# Substitutions in a minibinder against a Streptomyces DipZ-domain protein

The target was a DipZ thioredoxin-like C-terminal domain-containing protein from Streptomyces.

Target sequence: MDDLTADRTPEAYLSNLRIRGCVGTPLVDDKPTAYSFPQGSLPLDKLSLDGTWTAGYEHFVAGPDARLAFAYRAKNANLVLAGTGKVTVFVNGETTRTIDVSGSPTLYRLTDDRSARNAHLELRLDEGLQAYAFTFG

Starting binder: VIAFLRKKGSSSLLPMDDEDILARRDARGRLHVRLRNVRPGDDVMVVYSVDADGDDMSNVKFRVRRRQ

Here is the predicted structure of the unmutated complex.
């Protein structure tokens, strides 16, 4: 039987210096670039971008129509965000919540289940939001 | 546990190397974090995820101070 902590998706930095497990359109450092989700299902513990993003060394900045997908296993998924705007959260294709972001970098809880599970997360972020890192609990 | 560091005089908050973050839980479940390679005047944000029990999701922001 697998160790539950060994099964949990590891933290993921949204930094062109530290990014691991981003699939789909290859990352372009520091320039606004249009990304597309890959065809088919996203592998566990991988993320992908859609719409316009700037992949900076400090954080990824949402541009027009920015979306992010992440296939994870955990009880909760959380994201460090800064700026002002809204994030719409989809879990397994269904809208579950909208989060109001304001101010300096802060950890926001995106999902919170009663027990760990595998899930497909999709986020739609208002232009200008700055995304720093995911954590999973 | 992850952490972000803004060096004194910088506008950028950057992820710290995992090797510089020494984190452990004691027998009571309390989280102890030590950070290496920080200097007085640096700003730090420590972020910890919810463990298997669903507790302790938070971020803590502080400025590194000189030892007195």
């Amino acid at each position: 039987m697998d160790d539950l902590t060994a099964d949990r998706t590891p933290e993921a930095y949204l930094s062109n210096l530290r990014i691991r497990g981003c699939v789909g359109t290859p990352l372009v450092d520091d320039k606004p670039t249009a990304y597309s989700f890959p065809q088919g299902s996203l592998p566990l513990d991988k993320l992908s971008l859609d719409g316009t993003w700037t992949a900076g060394y400090e954080h990824f900045v949402a541009g027009p129509d920015a979306r992010l997908a992440f296939a994870y296993r955990a009880k909760n998924a959380n994201l460090v965000l800064a700026g002002t705007g809204k994030v719409t959260v989809f879990v397994n294709g269904e809208t579950t919540r909208t989060i109001d972001v304001s101010g300096s970098p802060t950890l926001y809880r995106l999902t919170d289940d009663r027990s760990a599970r595998n899930a497909h997360l999709e986020l739609r972020l208002d232009e200008g939001l700055q995304a720093y890192a995911f954590t999973f609990g | 546990v992850i952490a972000f560091l803004r060096k004194k005089g910088s506008s950028s908050l950057l992820p710290m190397d995992d090797e510089d973050i020494l984190a452990r839980r004691d027998a009571r479940g309390r989280l102890h974090v030590r950070l290496r390679n920080v200097r007085p005047g640096d700003d730090v944000m420590v972020v910890y995820s919810v463990d298997a029990d669903g507790d302790d999701m938070s971020n803590v922001k502080f400025r590194v101070r000189r030892r007195q």

All structures and binding outcomes below were predicted in silico by modelling the interface, not measured.

## Trial 1: Val50Asp

Val50Asp left predicted affinity essentially unchanged, and the starting design remained the incumbent. The loop valine had rested against target Asn76 and Gly137, whereas aspartate found no lasting partner, suggesting that this packing contributed little.

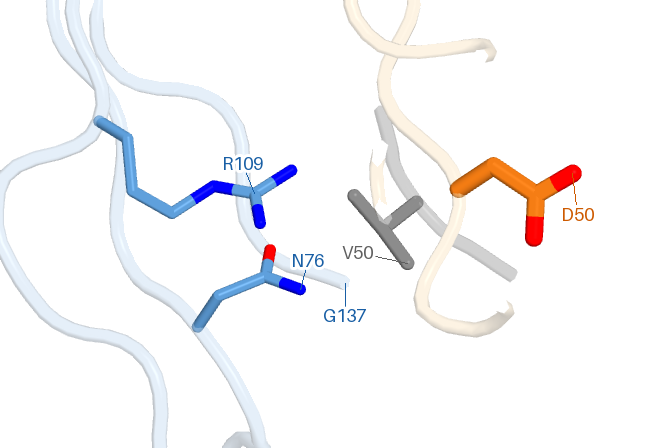
Val50Asp, with the old side chain in gray, the new one in orange and target Asn76, Arg109 and Gly137 in blue. Here and below, any dashes link polar atoms that lie close in one sampled model; the text counts only contacts that most of the models share.

## Trial 2: Met45Tyr

Met45Tyr was favored by the calculation and was carried forward. On binder strand 4, methionine had touched target Pro105; tyrosine also reached Val80 and Thr106 and hydrogen-bonded to the Leu107 backbone. Fuller coverage of this largely nonpolar patch may have helped. However, the binder also shifted, bringing its Asp55 against target Lys75 and Asn76 while its Met57 and Asn59 lost some contacts.

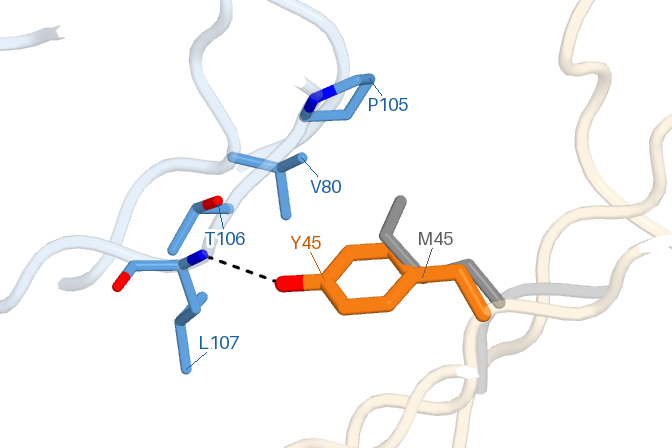
Met45Tyr with target Val80, Pro105, Thr106 and Leu107.

## Trial 3: Ile2Trp

With Ile2Trp, the modelled interface deteriorated sharply, and the substitution was discarded. Isoleucine on binder strand 1 had nestled against target Glu11, Tyr13 and Thr135. The variant could not be placed reliably on the target, plausibly because the indole was too bulky for that space.

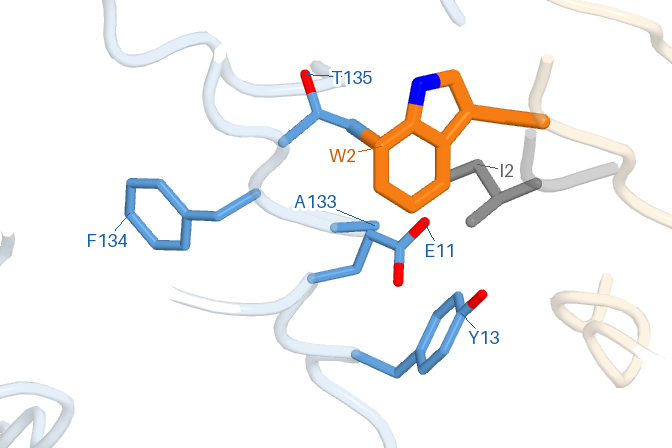
Ile2Trp with target Glu11, Tyr13, Ala133, Phe134 and Thr135.

## Trial 4: Asp55Gly

Asp55Gly was neutral in the calculation, so the incumbent stood. This binder loop position lost its packing and salt bridge with target Lys75 but kept its backbone hydrogen bond to Asn76. The charge pair therefore appeared dispensable.

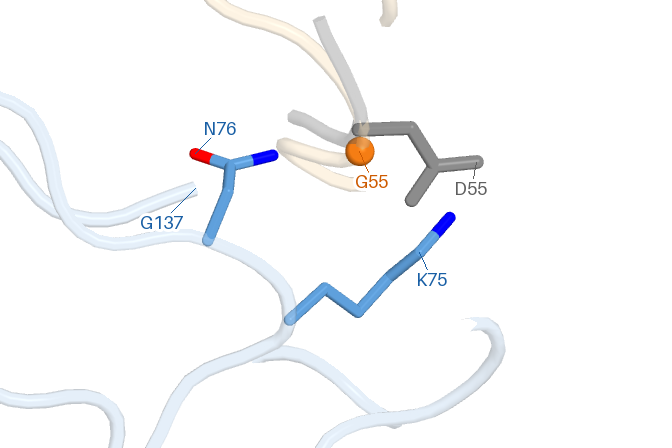
Asp55Gly with target Lys75, Asn76 and Gly137.

## Trial 5: Gly54Ala

Predicted affinity hardly moved with Gly54Ala, which was not retained. In this binder loop, both residues only grazed target Arg8, Asn76 and Gly137, so the added methyl apparently found nothing useful to cover.

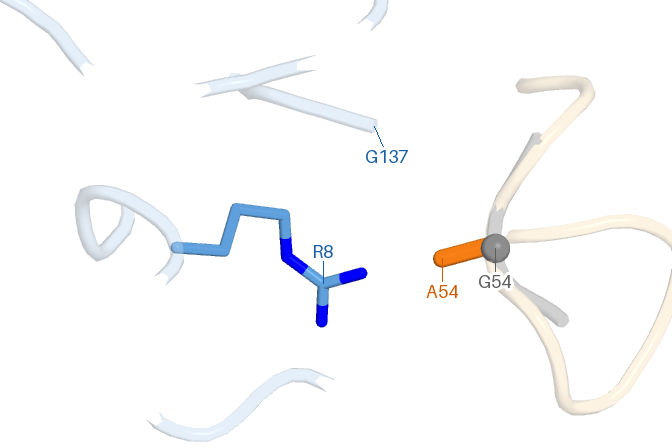
Gly54Ala with target Arg8 and Gly137.

## Trial 6: Asn59Lys

Asn59Lys was strongly disfavored by the calculation and was dropped. Asparagine on binder strand 5 had only brushed target Leu107, and lysine lay just as loosely by Pro105 and Thr106. Elsewhere, binder Phe4, Leu14 and Tyr45 lost packing against target Ala133, Glu58 and Val80, respectively, although new backbone hydrogen bonds appeared. The long, charged side chain may have disturbed the binder's seating.

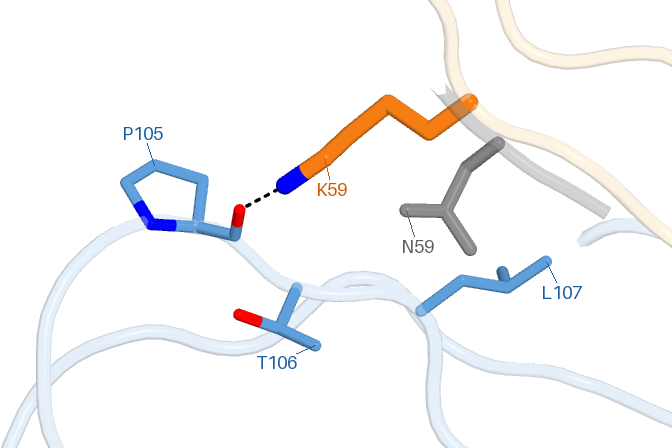
Asn59Lys with target Pro105, Thr106 and Leu107.

## Trial 7: Ala52Pro

Ala52Pro was expected to enhance affinity, making Met45Tyr/Ala52Pro the incumbent. Neither residue made sustained contact with the target, so contacts did not explain the gain. Proline restricts backbone motion and may have steadied this binder loop.

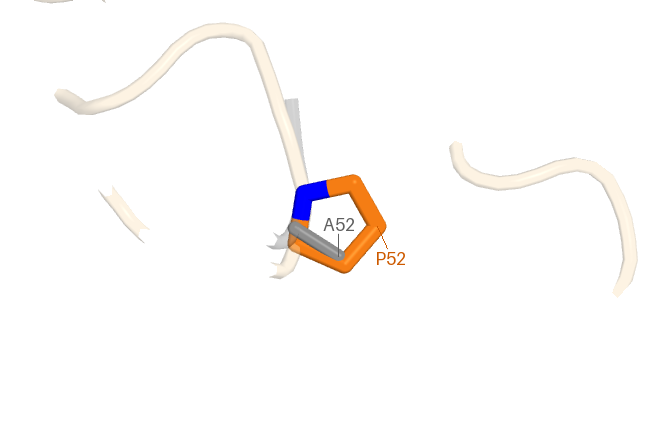
Ala52Pro, with no target residue near enough to be drawn.

## Trial 8: Asp53Asn

Asp53Asn made no appreciable difference to the modelled interface, and aspartate stayed. Both residues formed a hydrogen bond from the binder's loop backbone to target Arg8, an interaction that needs no side-chain charge.

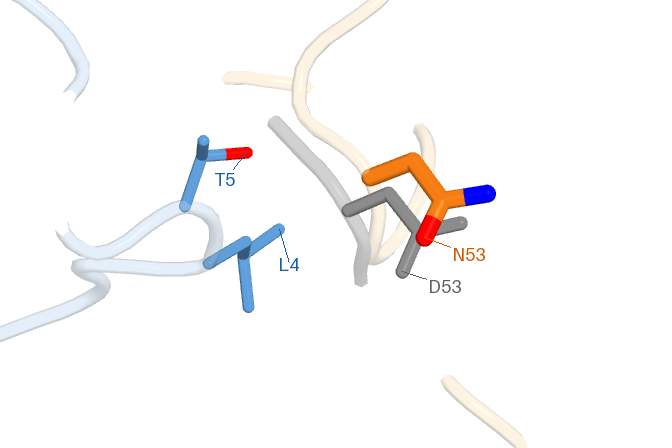
Asp53Asn with target Leu4 and Thr5.

## Trial 9: Tyr45Leu

The modelled interface improved with Tyr45Leu, which joined Pro52 in the incumbent. Leucine kept the packing against target Val80 and Pro105 while giving up Thr106 and the Leu107 hydrogen bond. Target Arg18 gained a backbone hydrogen bond with binder Pro15 and a salt bridge with binder Asp17, and binder Val47 met target Thr135. Both tyrosine and leucine reached Val80, unlike methionine, suggesting that this nonpolar contact mattered more than a ring or hydroxyl.

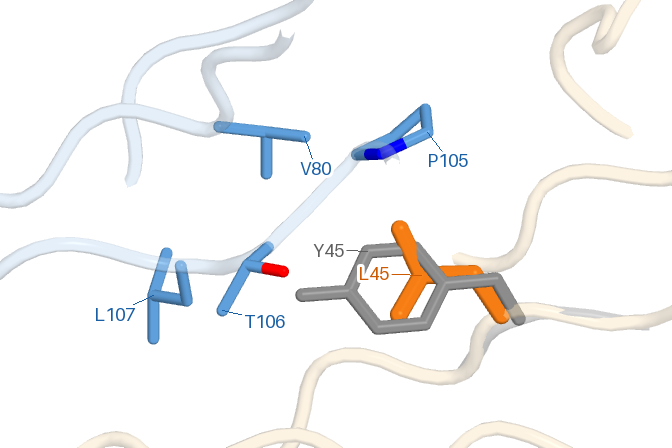
Tyr45Leu with target Val80, Pro105, Thr106 and Leu107.

## Trial 10: Ile2Tyr

Predicted affinity decreased with Ile2Tyr, and isoleucine was kept. Tyrosine still lay against target Glu11 and Thr135 and added a hydrogen bond to Glu11, but lost contact with Tyr13. The binder's loop also lost polar links to target Tyr57 and Arg18. Together with Ile2Trp, this suggested a site poorly suited to large aromatics.

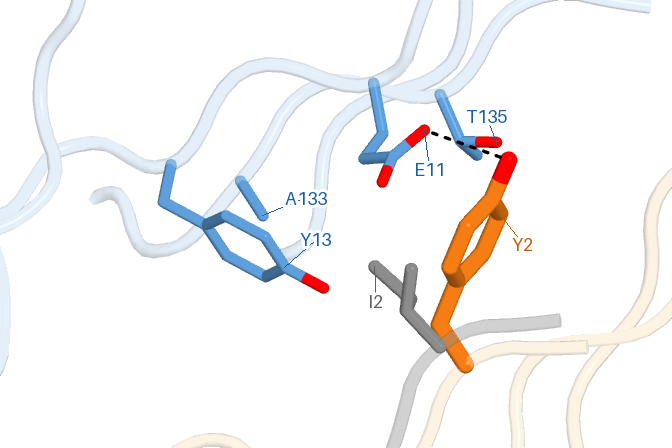
Ile2Tyr with target Glu11, Tyr13, Ala133 and Thr135.

## Trial 11: Asp17Tyr

Asp17Tyr was neither favored nor disfavored by the calculation and was set aside. The loop's salt bridge to target Arg18 gave way to a glancing contact, and binder Pro15 lost its hydrogen bond to the same arginine. These polar interactions seemed to add little, perhaps because water competes for them.

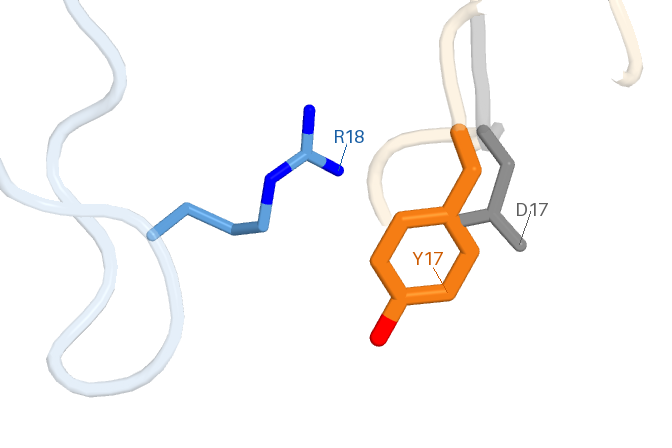
Asp17Tyr with target Arg18.

## Trial 12: Asp18His

Asp18His was expected to reduce affinity substantially, leaving the incumbent in place. The binder's loop aspartate had no persistent target partner, and histidine only skimmed target Tyr13 and Arg20. Binder Ser12 lost its hydrogen bond to target Tyr57 while other contacts formed, but these changes did not readily explain so large a loss.

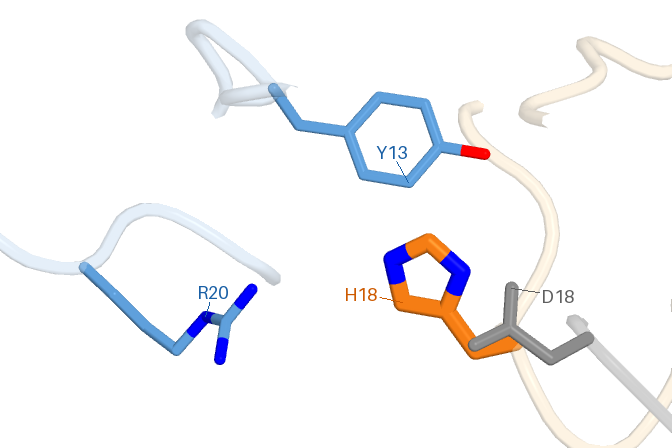
Asp18His with target Tyr13 and Arg20.

## Trial 13: Ser12His

Ser12His gave about the same predicted affinity and was not adopted. Histidine preserved the loop's hydrogen bond to target Tyr57, leaned on that residue and also bonded to Glu58. The cost of stripping water from polar groups may have offset these additions.

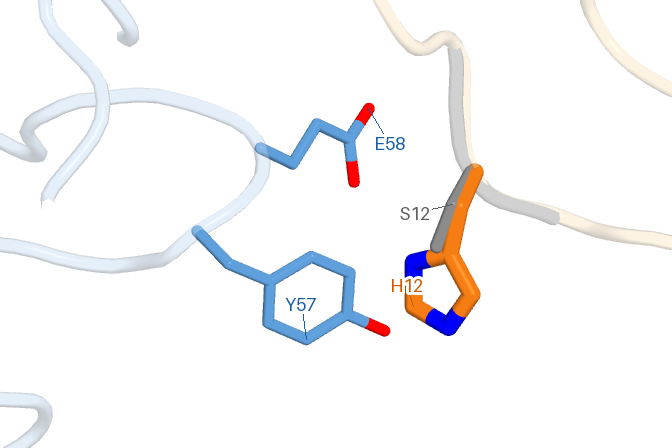
Ser12His with target Tyr57 and Glu58.

## Trial 14: Leu13Val

The calculation disfavored Leu13Val, so leucine remained. Valine kept the backbone hydrogen bond to target Glu58 and the packing against Pro105 and Tyr132. However, binder Ser12, Pro15 and Lys61 lost hydrogen bonds to target Tyr57, Arg18 and Pro105, respectively. The shorter, β-branched side chain may have pulled the loop out of position.

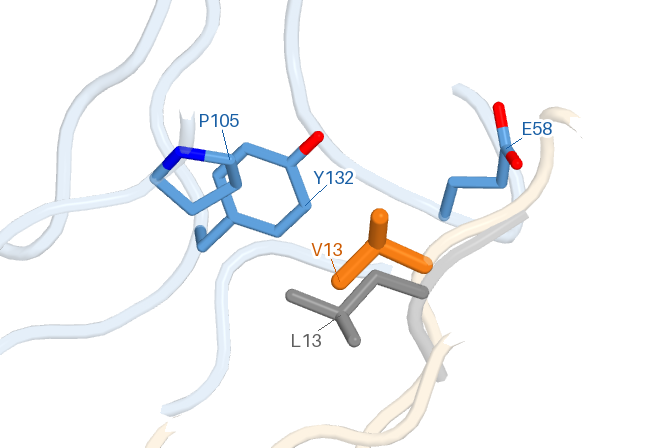
Leu13Val with target Glu58, Pro105 and Tyr132.

## Trial 15: Lys61Ser

Lys61Ser was expected to leave affinity much as it was, and the incumbent held. Lysine on binder strand 5 had hydrogen-bonded to target Ser104, Thr106 and the Pro105 backbone, whereas serine scarcely reached Pro105. Bonds from this flexible side chain apparently brought little net benefit.

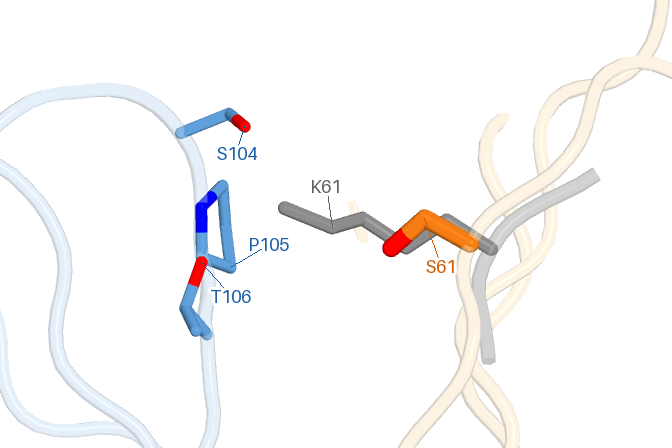
Lys61Ser with target Ser104, Pro105 and Thr106.

## Trial 16: Phe4Pro

Predicted affinity fell steeply with Phe4Pro, which was rejected. Phenylalanine on binder strand 1 had sat against target Tyr13, Tyr132 and Ala133, and the variant had no dependable binding orientation. Proline lacks both an aromatic ring and a backbone amide hydrogen, so lost packing, a distorted strand or both could have been responsible.

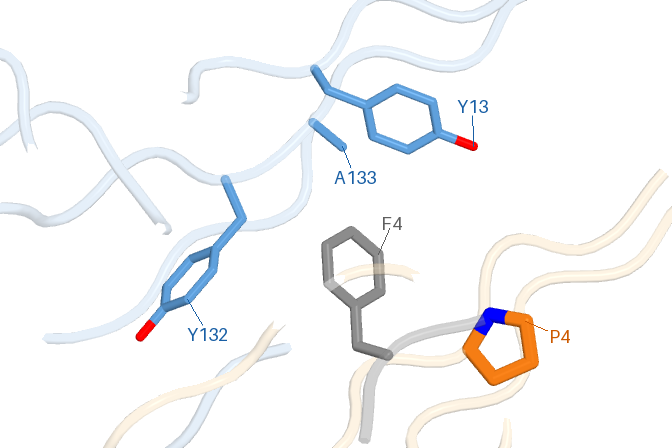
Phe4Pro with target Tyr13, Tyr132 and Ala133.

## Trial 17: Asn59Ser

The modelled interface fared about equally with Asn59Ser, and asparagine was retained. In this incumbent, binder Asn59 lay against target Leu107 and hydrogen-bonded to its backbone; serine kept only the bond. Set beside Asn59Lys, this suggested that a small, neutral polar residue sufficed.

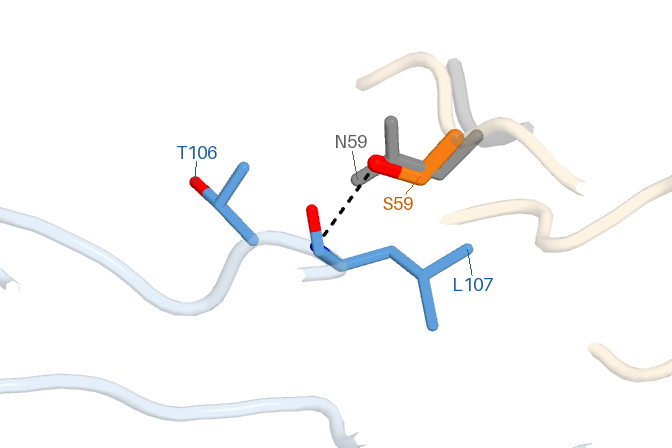
Asn59Ser with target Thr106 and Leu107.

## Met45Leu/Ala52Pro

The best design overall carried Met45Leu/Ala52Pro. Its interface was modelled with confidence, and the calculation strongly favored it over the start.

Final binder: VIAFLRKKGSSSLLPMDDEDILARRDARGRLHVRLRNVRPGDDVLVVYSVDPDGDDMSNVKFRVRRRQ

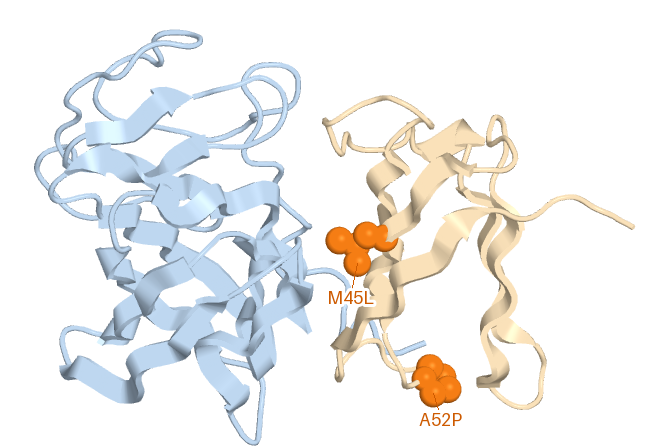
The final complex, with the target pale blue, the binder pale orange and the Met45Leu/Ala52Pro side chains as orange spheres.

The predictions favored well-fitted nonpolar side chains on two target patches. Around target Tyr13, Tyr132 and Thr135, the binder did best with isoleucine at position 2, phenylalanine at 4 and leucine at 13. At target Val80 and Pro105, leucine at binder position 45 was preferred to tyrosine, itself preferred to methionine, while the untested binder Val47 covered target Leu107 and Thr135. Proline at binder position 52 helped without steady target contact.

Polar positions on the binder were often more forgiving. Position 12 accepted serine or histidine, both bonding to target Tyr57, and position 59 accepted asparagine or serine. The charges at 17, 53, 55 and 61 were individually dispensable. The predictions argued against large aromatics at 2, proline at 4, valine at 13, histidine at 18 and lysine at 59.